# Side-chain swaps in a minibinder against a Streptomyces PqqD family protein

The starting design was a 63-residue minibinder, three strands followed by two helices, modelled against a PqqD family protein from Streptomyces.

Target sequence: MPLLQLTERTAFDPADGAGILLGGSQGDYFELNPVATLMLQAALRYDTAEEAVSHLRERIDASEDTLREGLADLTAQLAEKRLAEPGRTPTSSS

Starting design: SPNYVYIDEDGNEYPLNGPEAYEFPDLSLQEKLKELEEREKMVKKPEATKIVIELVKEYIKEQ

Backbone model:
């Protein structure tokens, strides 16, 4: 389960490295700079912040703390707009 | 550690967080469609852009 999953009616266009994300209940339109586009791609691909940050550090010259903070901020913004949800971690079974 | 920006090969700076990294423009659905149609003309591989365009058209149809 990746860190983020897009909500049902949400589409992501990473073309040319300046991404567009559109969806949510009202068709919200979200413009991403190239770094935020890379961060979203990592959040949709990797299961943990550690894996996503490790991937991002291969492409971005920034500290782990800086990348982790940026990723957390992106996640919070997308969740607030209902464009994405945190990936579901298996909970204890019944 | 200090906050950083990403600097690409052309020297452009991109913040890693905050409002300058991503925006929610206050656009109508028709304005979103127009901007996406212009983007479709500019991008090298517009397949994902076309998917977003079709989704916007669905929202417009529901108005």
């Amino acid at each position: 389960m990746p860190l983020l999953q897009l909500t049902e009616r949400t589409a992501f266009d990473p073309a040319d490295g300046a991404g567009i994300l559109l969806g949510g209940s009202q068709g919200d339109y979200f413009e991403l700079n190239p770094v935020a586009t890379l961060m979203l791609q990592a959040a949709l691909r990797y299961d943990t912040a550690e894996e996503a940050v490790s991937h991002l550090r291969e492409r971005i010259d920034a500290s782990e703390d800086t990348l982790r903070e940026g990723l957390a901020d992106l996640t919070a913004q997308l969740a607030e707009k209902r464009l994405a949800e945190p990936g579901r971690t298996p909970t204890s079974s019944s | 550690s200090p906050n950083y920006v990403y600097i690409d090969e052309d020297g452009n700076e991109y913040p890693l967080n905050g409002p300058e990294a991503y925006e929610f423009p206050d656009l109508s659905l028709q304005e979103k469609l127009k901007e996406l149609e212009e983007r479709e003309k500019m991008v090298k591989k517009p397949e994902a852009t076309k998917i977003v365009i079709e989704l916007v058209k669905e929202y417009i149809k529901e108005q």

The binder's third strand paired with the target's backbone at E31 and N33, and its first two strands lay near target V35. Its helices covered the target's strands around A11, D13, I20, L22 and Y29, reaching the loop residue R9. All structures here were computed, and every statement about binding rests on a prediction, not a measurement.

## Y59->Q

Binder Y59, in the second helix, rested against target R9, L22, G23, Q26 and G27 and hydrogen-bonded to the backbone of R9 and G24. Grafting Y59->Q onto the starting design loosened its predicted grip. The variant could not be placed reliably, so its contacts were unknown, but glutamine probably could not replace the ring's broad surface. The start remained the working design.

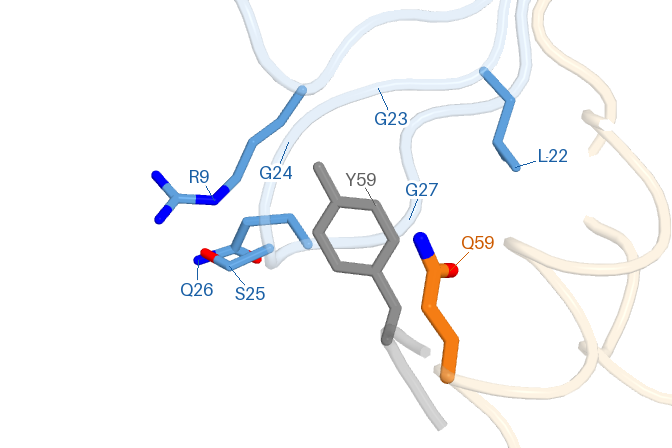
Y59->Q near target R9, L22 and G23 through G27, with the old side chain gray, the new one orange and target residues blue. Each close-up shows one of several predicted models, with close polar atoms joined by dashes; the discussion ignores those that don't recur across predictions.

## E13->R

Binder E13, in the second strand, had no consistent contact with the target. Predicted binding under E13->R was greatly improved, and this variant became the working design.

The arginine formed a salt bridge with target D61, and the pose shifted. Binder Y4 settled against target V35, M39 and I60, while binder Y6 left V35 and I60 and binder Y14 left P34. The gain likely reflected both the complementary charge and the new seating.

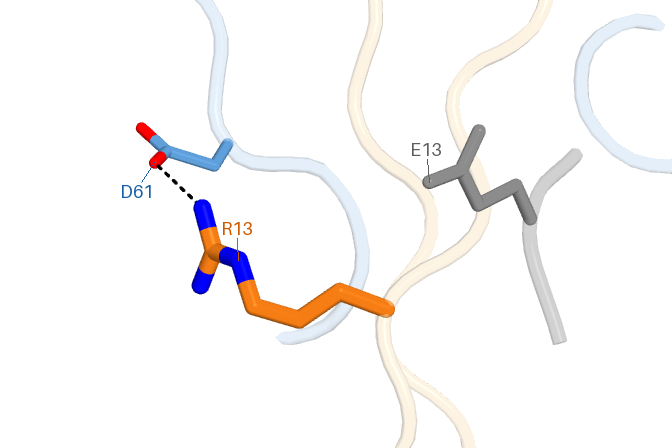
E13->R beside target D61, with the old binder laid onto the new pose.

## E62->Q

Binder E62, at the end of the second helix, formed a salt bridge with target R9. The E62->Q variant showed essentially unchanged predicted binding and was not kept. Glutamine hydrogen-bonded to R9 instead, suggesting that the charge pairing added little.

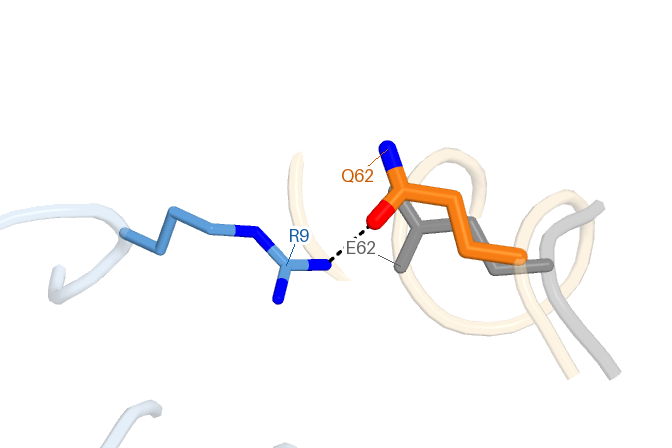
E62->Q beside target R9.

## R39->E

From the first helix, binder R39 made a salt bridge with target D13, hydrogen-bonded to the backbone of D13 and A18, and leaned on I20. Versus the working design, R39->E was predicted to bind far worse, so arginine stayed. No dependable pose emerged. Glutamate cannot donate those hydrogen bonds, and it would presumably be repelled by D13.

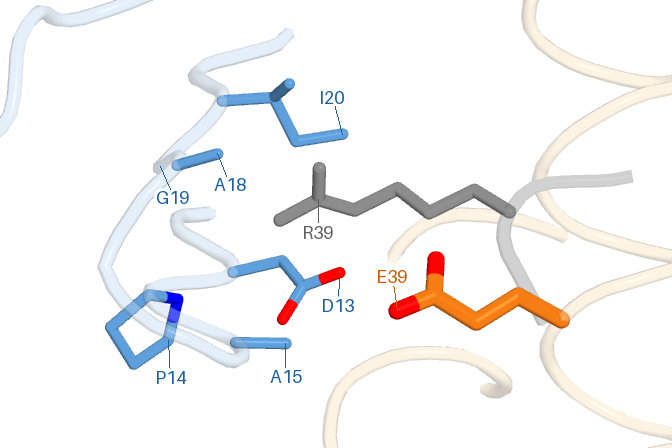
R39->E near target D13, A18 and I20, with the variant laid onto the earlier design's pose.

## V52->H

Binder V52, in the second helix, sat against target A11 and L22. Putting V52->H into the working design loosened its modelled grip, and the swap was dropped.

Histidine kept both contacts, reached target I20 and hydrogen-bonded to the backbone of A11. However, binder R39 lost its bonds to the target backbone, and binder V43 left target A15. The larger ring may have made its own contacts at its neighbours' expense.

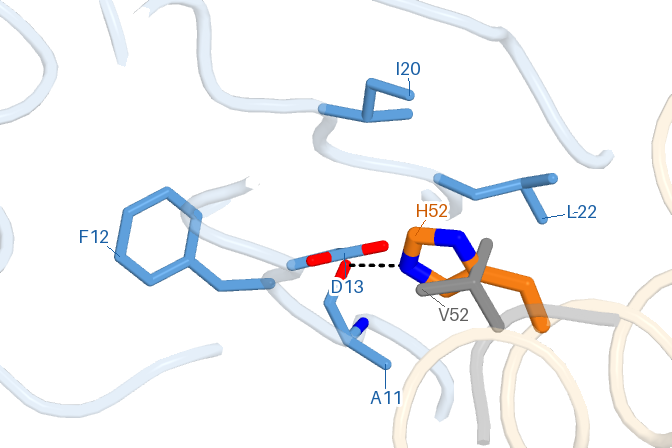
V52->H among target A11, D13, I20 and L22.

## A21->Y

In the working design, binder A21 on the third strand made only a backbone hydrogen bond to target Q77. Computed binding under A21->Y was improved, and the swap was carried forward.

Tyrosine lay against target F30, L32, L74, Q77 and K81 and hydrogen-bonded to Q77. It probably filled a largely hydrophobic space between strand and helix that a methyl group could not. Smaller changes followed elsewhere, including a new bond from binder R39 to the backbone of target A15.

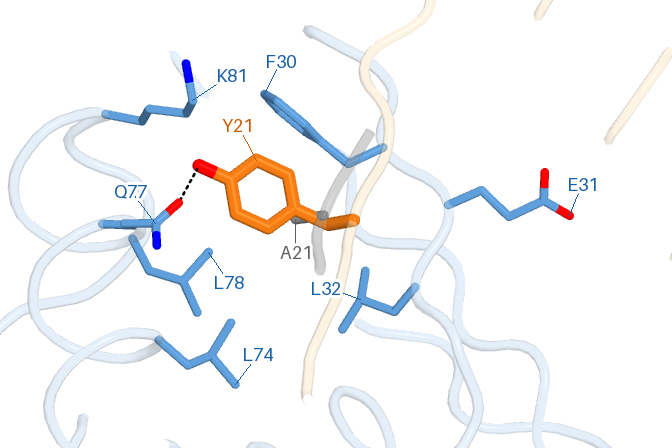
A21->Y among target F30, L32, L74, Q77 and K81.

## V56->T

Binder V56, in the second helix, touched target L22. The V56->T variant showed about the same predicted binding, so valine was retained. Threonine still touched L22, and its similar branched shape likely explained the tolerance.

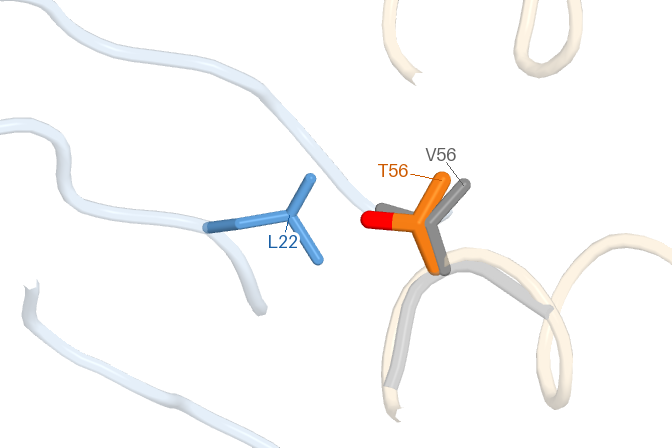
V56->T beside target L22.

## E62->D

This swap shortened the acidic side chain that paired binder E62 with target R9. Versus the working design, E62->D was expected to bind about equally well, and it was not adopted. Aspartate preserved the salt bridge, so exact reach seemed unimportant here.

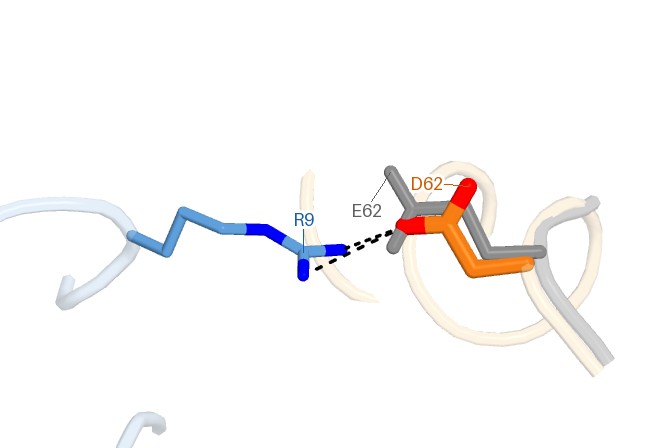
E62->D beside target R9.

## V43->L

Binder V43, in the loop between the helices, lay against target A15 and D16. Grafting V43->L onto the working design weakened its predicted hold, and valine stayed. Leucine touched the same residues, so the contacts did not explain the loss.

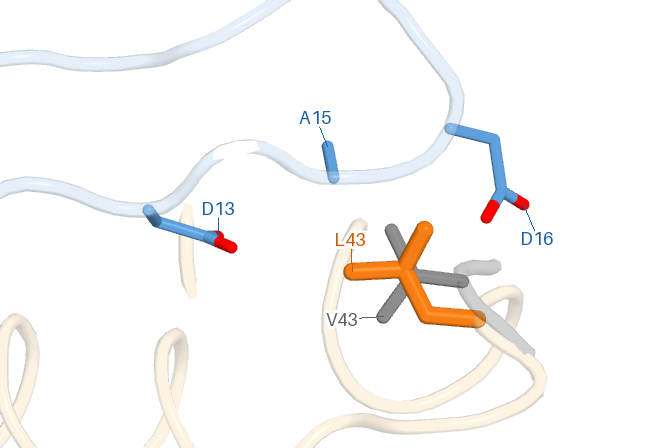
V43->L near target D13, A15 and D16.

## E62->Y

Here an aromatic ring replaced binder E62, the salt-bridge partner of target R9. Modelled binding under E62->Y was preserved, and the working design stood. Tyrosine found no lasting contact, while the backbone of binder K44 gained a hydrogen bond to target D16. The bridge to R9 again looked dispensable, as ion pairs exposed to water often are.

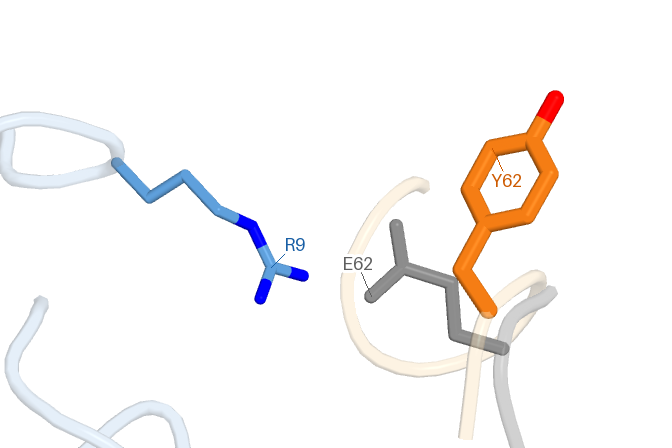
E62->Y with target R9.

## K32->G

Binder K32, in the first helix, lay along target Y29 and hydrogen-bonded to the backbone of G27. The K32->G variant showed much poorer predicted binding and was discarded.

Glycine only grazed target L22 and Y29. Despite some new contacts elsewhere, binder L36, A48 and V52 came away from target Y29, D13 and L22, respectively. Lysine probably served through both its hydrocarbon stem and its amine, and glycine may also have destabilized the helix.

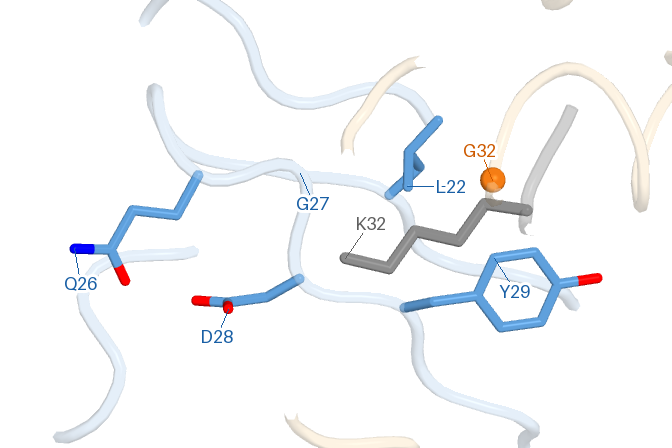
K32->G near target L22, G27 and Y29.

## Y59->F

This swap removed the hydroxyl from binder Y59, which bonded to the backbone of target R9 and G24 and rested on R9, L22, Q26 and G27. Versus the working design, Y59->F was predicted to bind about as well, so tyrosine remained.

Phenylalanine kept the packing without the hydrogen bonds, and binder E58 gained a salt bridge with target R9. Taken with the glutamine variant, this suggested that the ring mattered more than the hydroxyl.

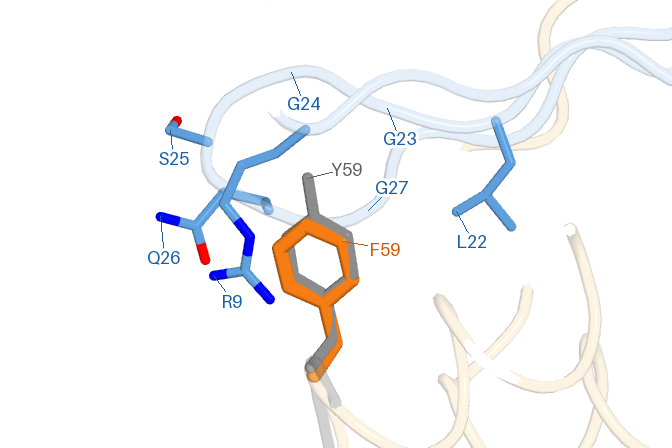
Y59->F near target R9, L22, G24, Q26 and G27.

## Y59->E

An acid took the place of binder Y59, whose ring lay between target R9, L22, Q26 and G27. Introducing Y59->E greatly loosened the working design's computed grip, and the swap was rejected.

Glutamate formed a salt bridge with R9, but the ring's packing vanished and binder L55 lost target R9, T10 and A11. A charge pair apparently could not make up for the lost aromatic surface.

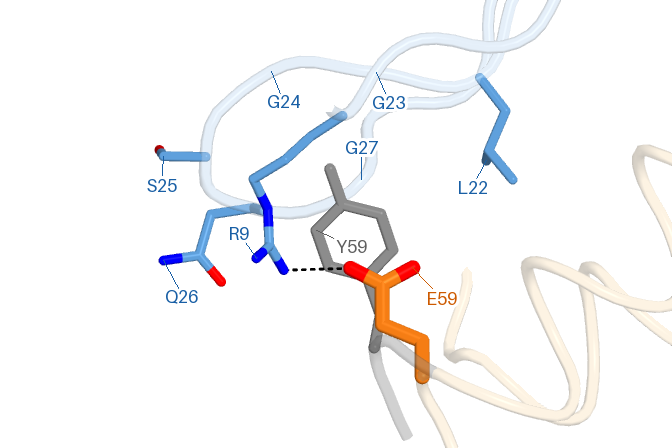
Y59->E near target R9, L22, Q26 and G27.

## L55->W

Binder L55, in the second helix, nestled against target R9, T10, A11 and L22. Predicted binding under L55->W was severely impaired, so leucine stayed. Tryptophan retained R9, T10 and A11 but lost L22. The indole may have been too bulky to sit as leucine did, though the contact change alone hardly explained so large a drop.

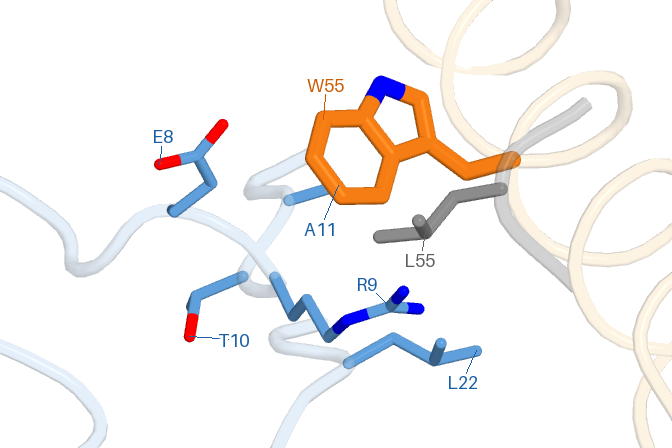
L55->W near target R9, T10, A11 and L22.

## Y4->S

Binder Y4, on the first strand, contacted target V35, M39, I60, T66 and L67 and hydrogen-bonded to the backbone of T66. The Y4->S variant showed poorer modelled binding and was set aside.

Serine merely brushed target D61 and A62, and binder Y6 lost its hydrogen bond to target R59. The small polar side chain likely left a hydrophobic patch among the target's helices uncovered.

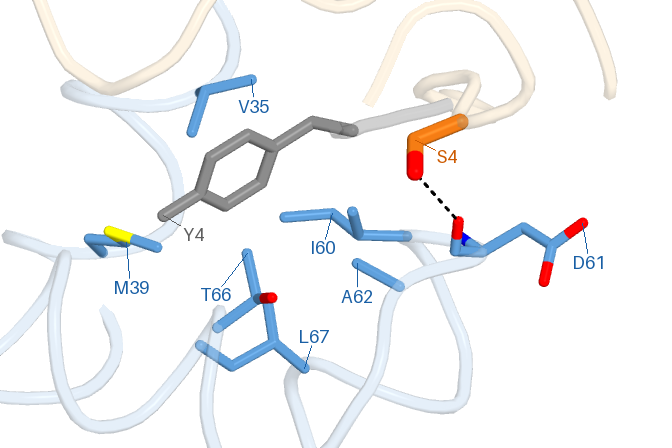
Y4->S near target V35, M39, I60, T66 and L67.

## A48->S

Binder A48, early in the second helix, touched target D13. Compared with the working design, A48->S was expected to bind similarly, and alanine was kept. Serine made the same contact with no new hydrogen bond, suggesting that either small side chain fitted.

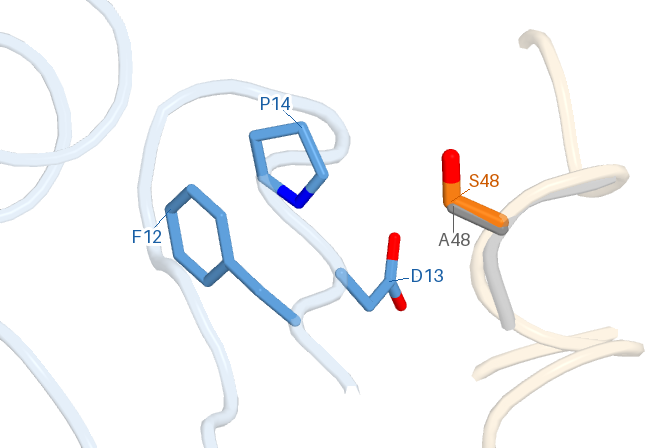
A48->S beside target F12, D13 and P14.

## L16->Y

Binder L16, on the second strand, rested on target P34 and V35 at the start of a helix. Grafting L16->Y onto the working design improved its predicted grip, and the swap was carried forward.

Tyrosine held both contacts and extended to target N33. Binder Y4 also gained a bond to the backbone of target G70, while binder E20 lost its packing against N33. The flat ring plausibly covered this helix end more fully.

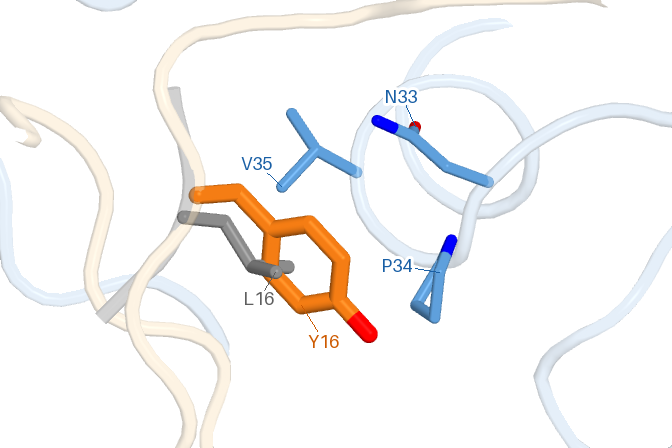
L16->Y beside target N33, P34 and V35.

## Y22->R

Binder Y22, on the third strand, shared a backbone-to-backbone hydrogen bond with target E31. Computed binding under Y22->R was preserved, and the swap was not taken up. Arginine kept that bond, although binder Y21 lost touch with target L74. Pairing through the main chain probably made the side chain's identity secondary.

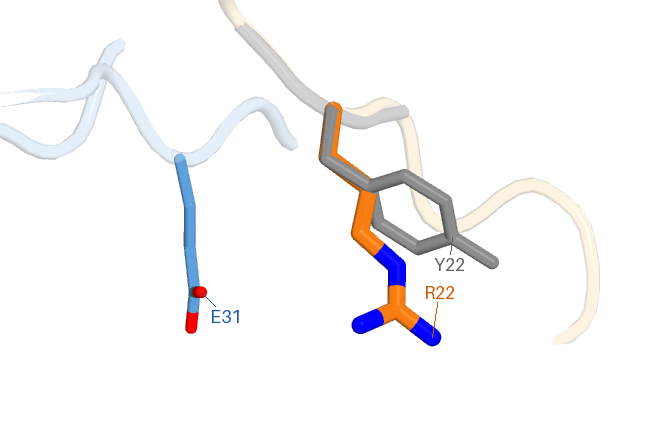
Y22->R beside target E31.

## Y6->K

Binder Y6, on the first strand, lay against target P34 and L38 and hydrogen-bonded to R59. The Y6->K variant showed little change in predicted binding, so tyrosine stayed.

Lysine still touched P34 and L38, presumably through its hydrocarbon stem. Binder positions 6 and 7 lost contacts with target R59, and binder Y16 left target N33, apparently at little cost.

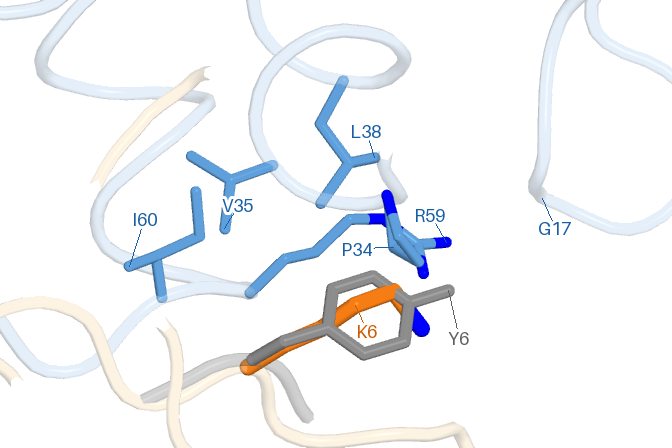
Y6->K near target P34, L38 and R59.

## The best design

The best design combined E13->R, A21->Y and L16->Y. It was predicted to bind far better than the start, with a confidently modelled interface.

Final sequence: SPNYVYIDEDGNRYPYNGPEYYEFPDLSLQEKLKELEEREKMVKKPEATKIVIELVKEYIKEQ

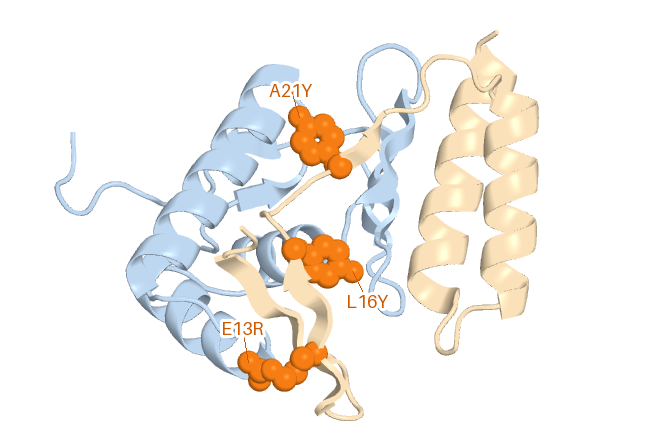
The final complex, with the target pale blue, the binder pale orange and the side chains that differ from the start as orange spheres.

## What this target wants from a binder

Along the binder's strands, the predictions favored arginine at 13, opposite target D61, and tyrosines at 4, 16 and 21. Binder Y4 covered the patch around target V35, M39 and I60, binder Y16 lay over target P34 and V35, and binder Y21 fitted among target F30, L32 and L74.

In the helical half, they favored lysine at 32 along target Y29, arginine at 39 against target D13, and an aromatic ring at 59 near target R9 and L22. Modest aliphatic side chains suited the positions between: valine at 43 and 52, and leucine at 55.

The predictions argued against acids at binder positions 13, 39 and 59, extra bulk at 43, 52 and 55, very small residues at 4 and 32, and losing the ring at 59. Positions 6, 22, 48, 56 and 62 tolerated the swaps tried, making them the likeliest places to vary the sequence while preserving predicted binding.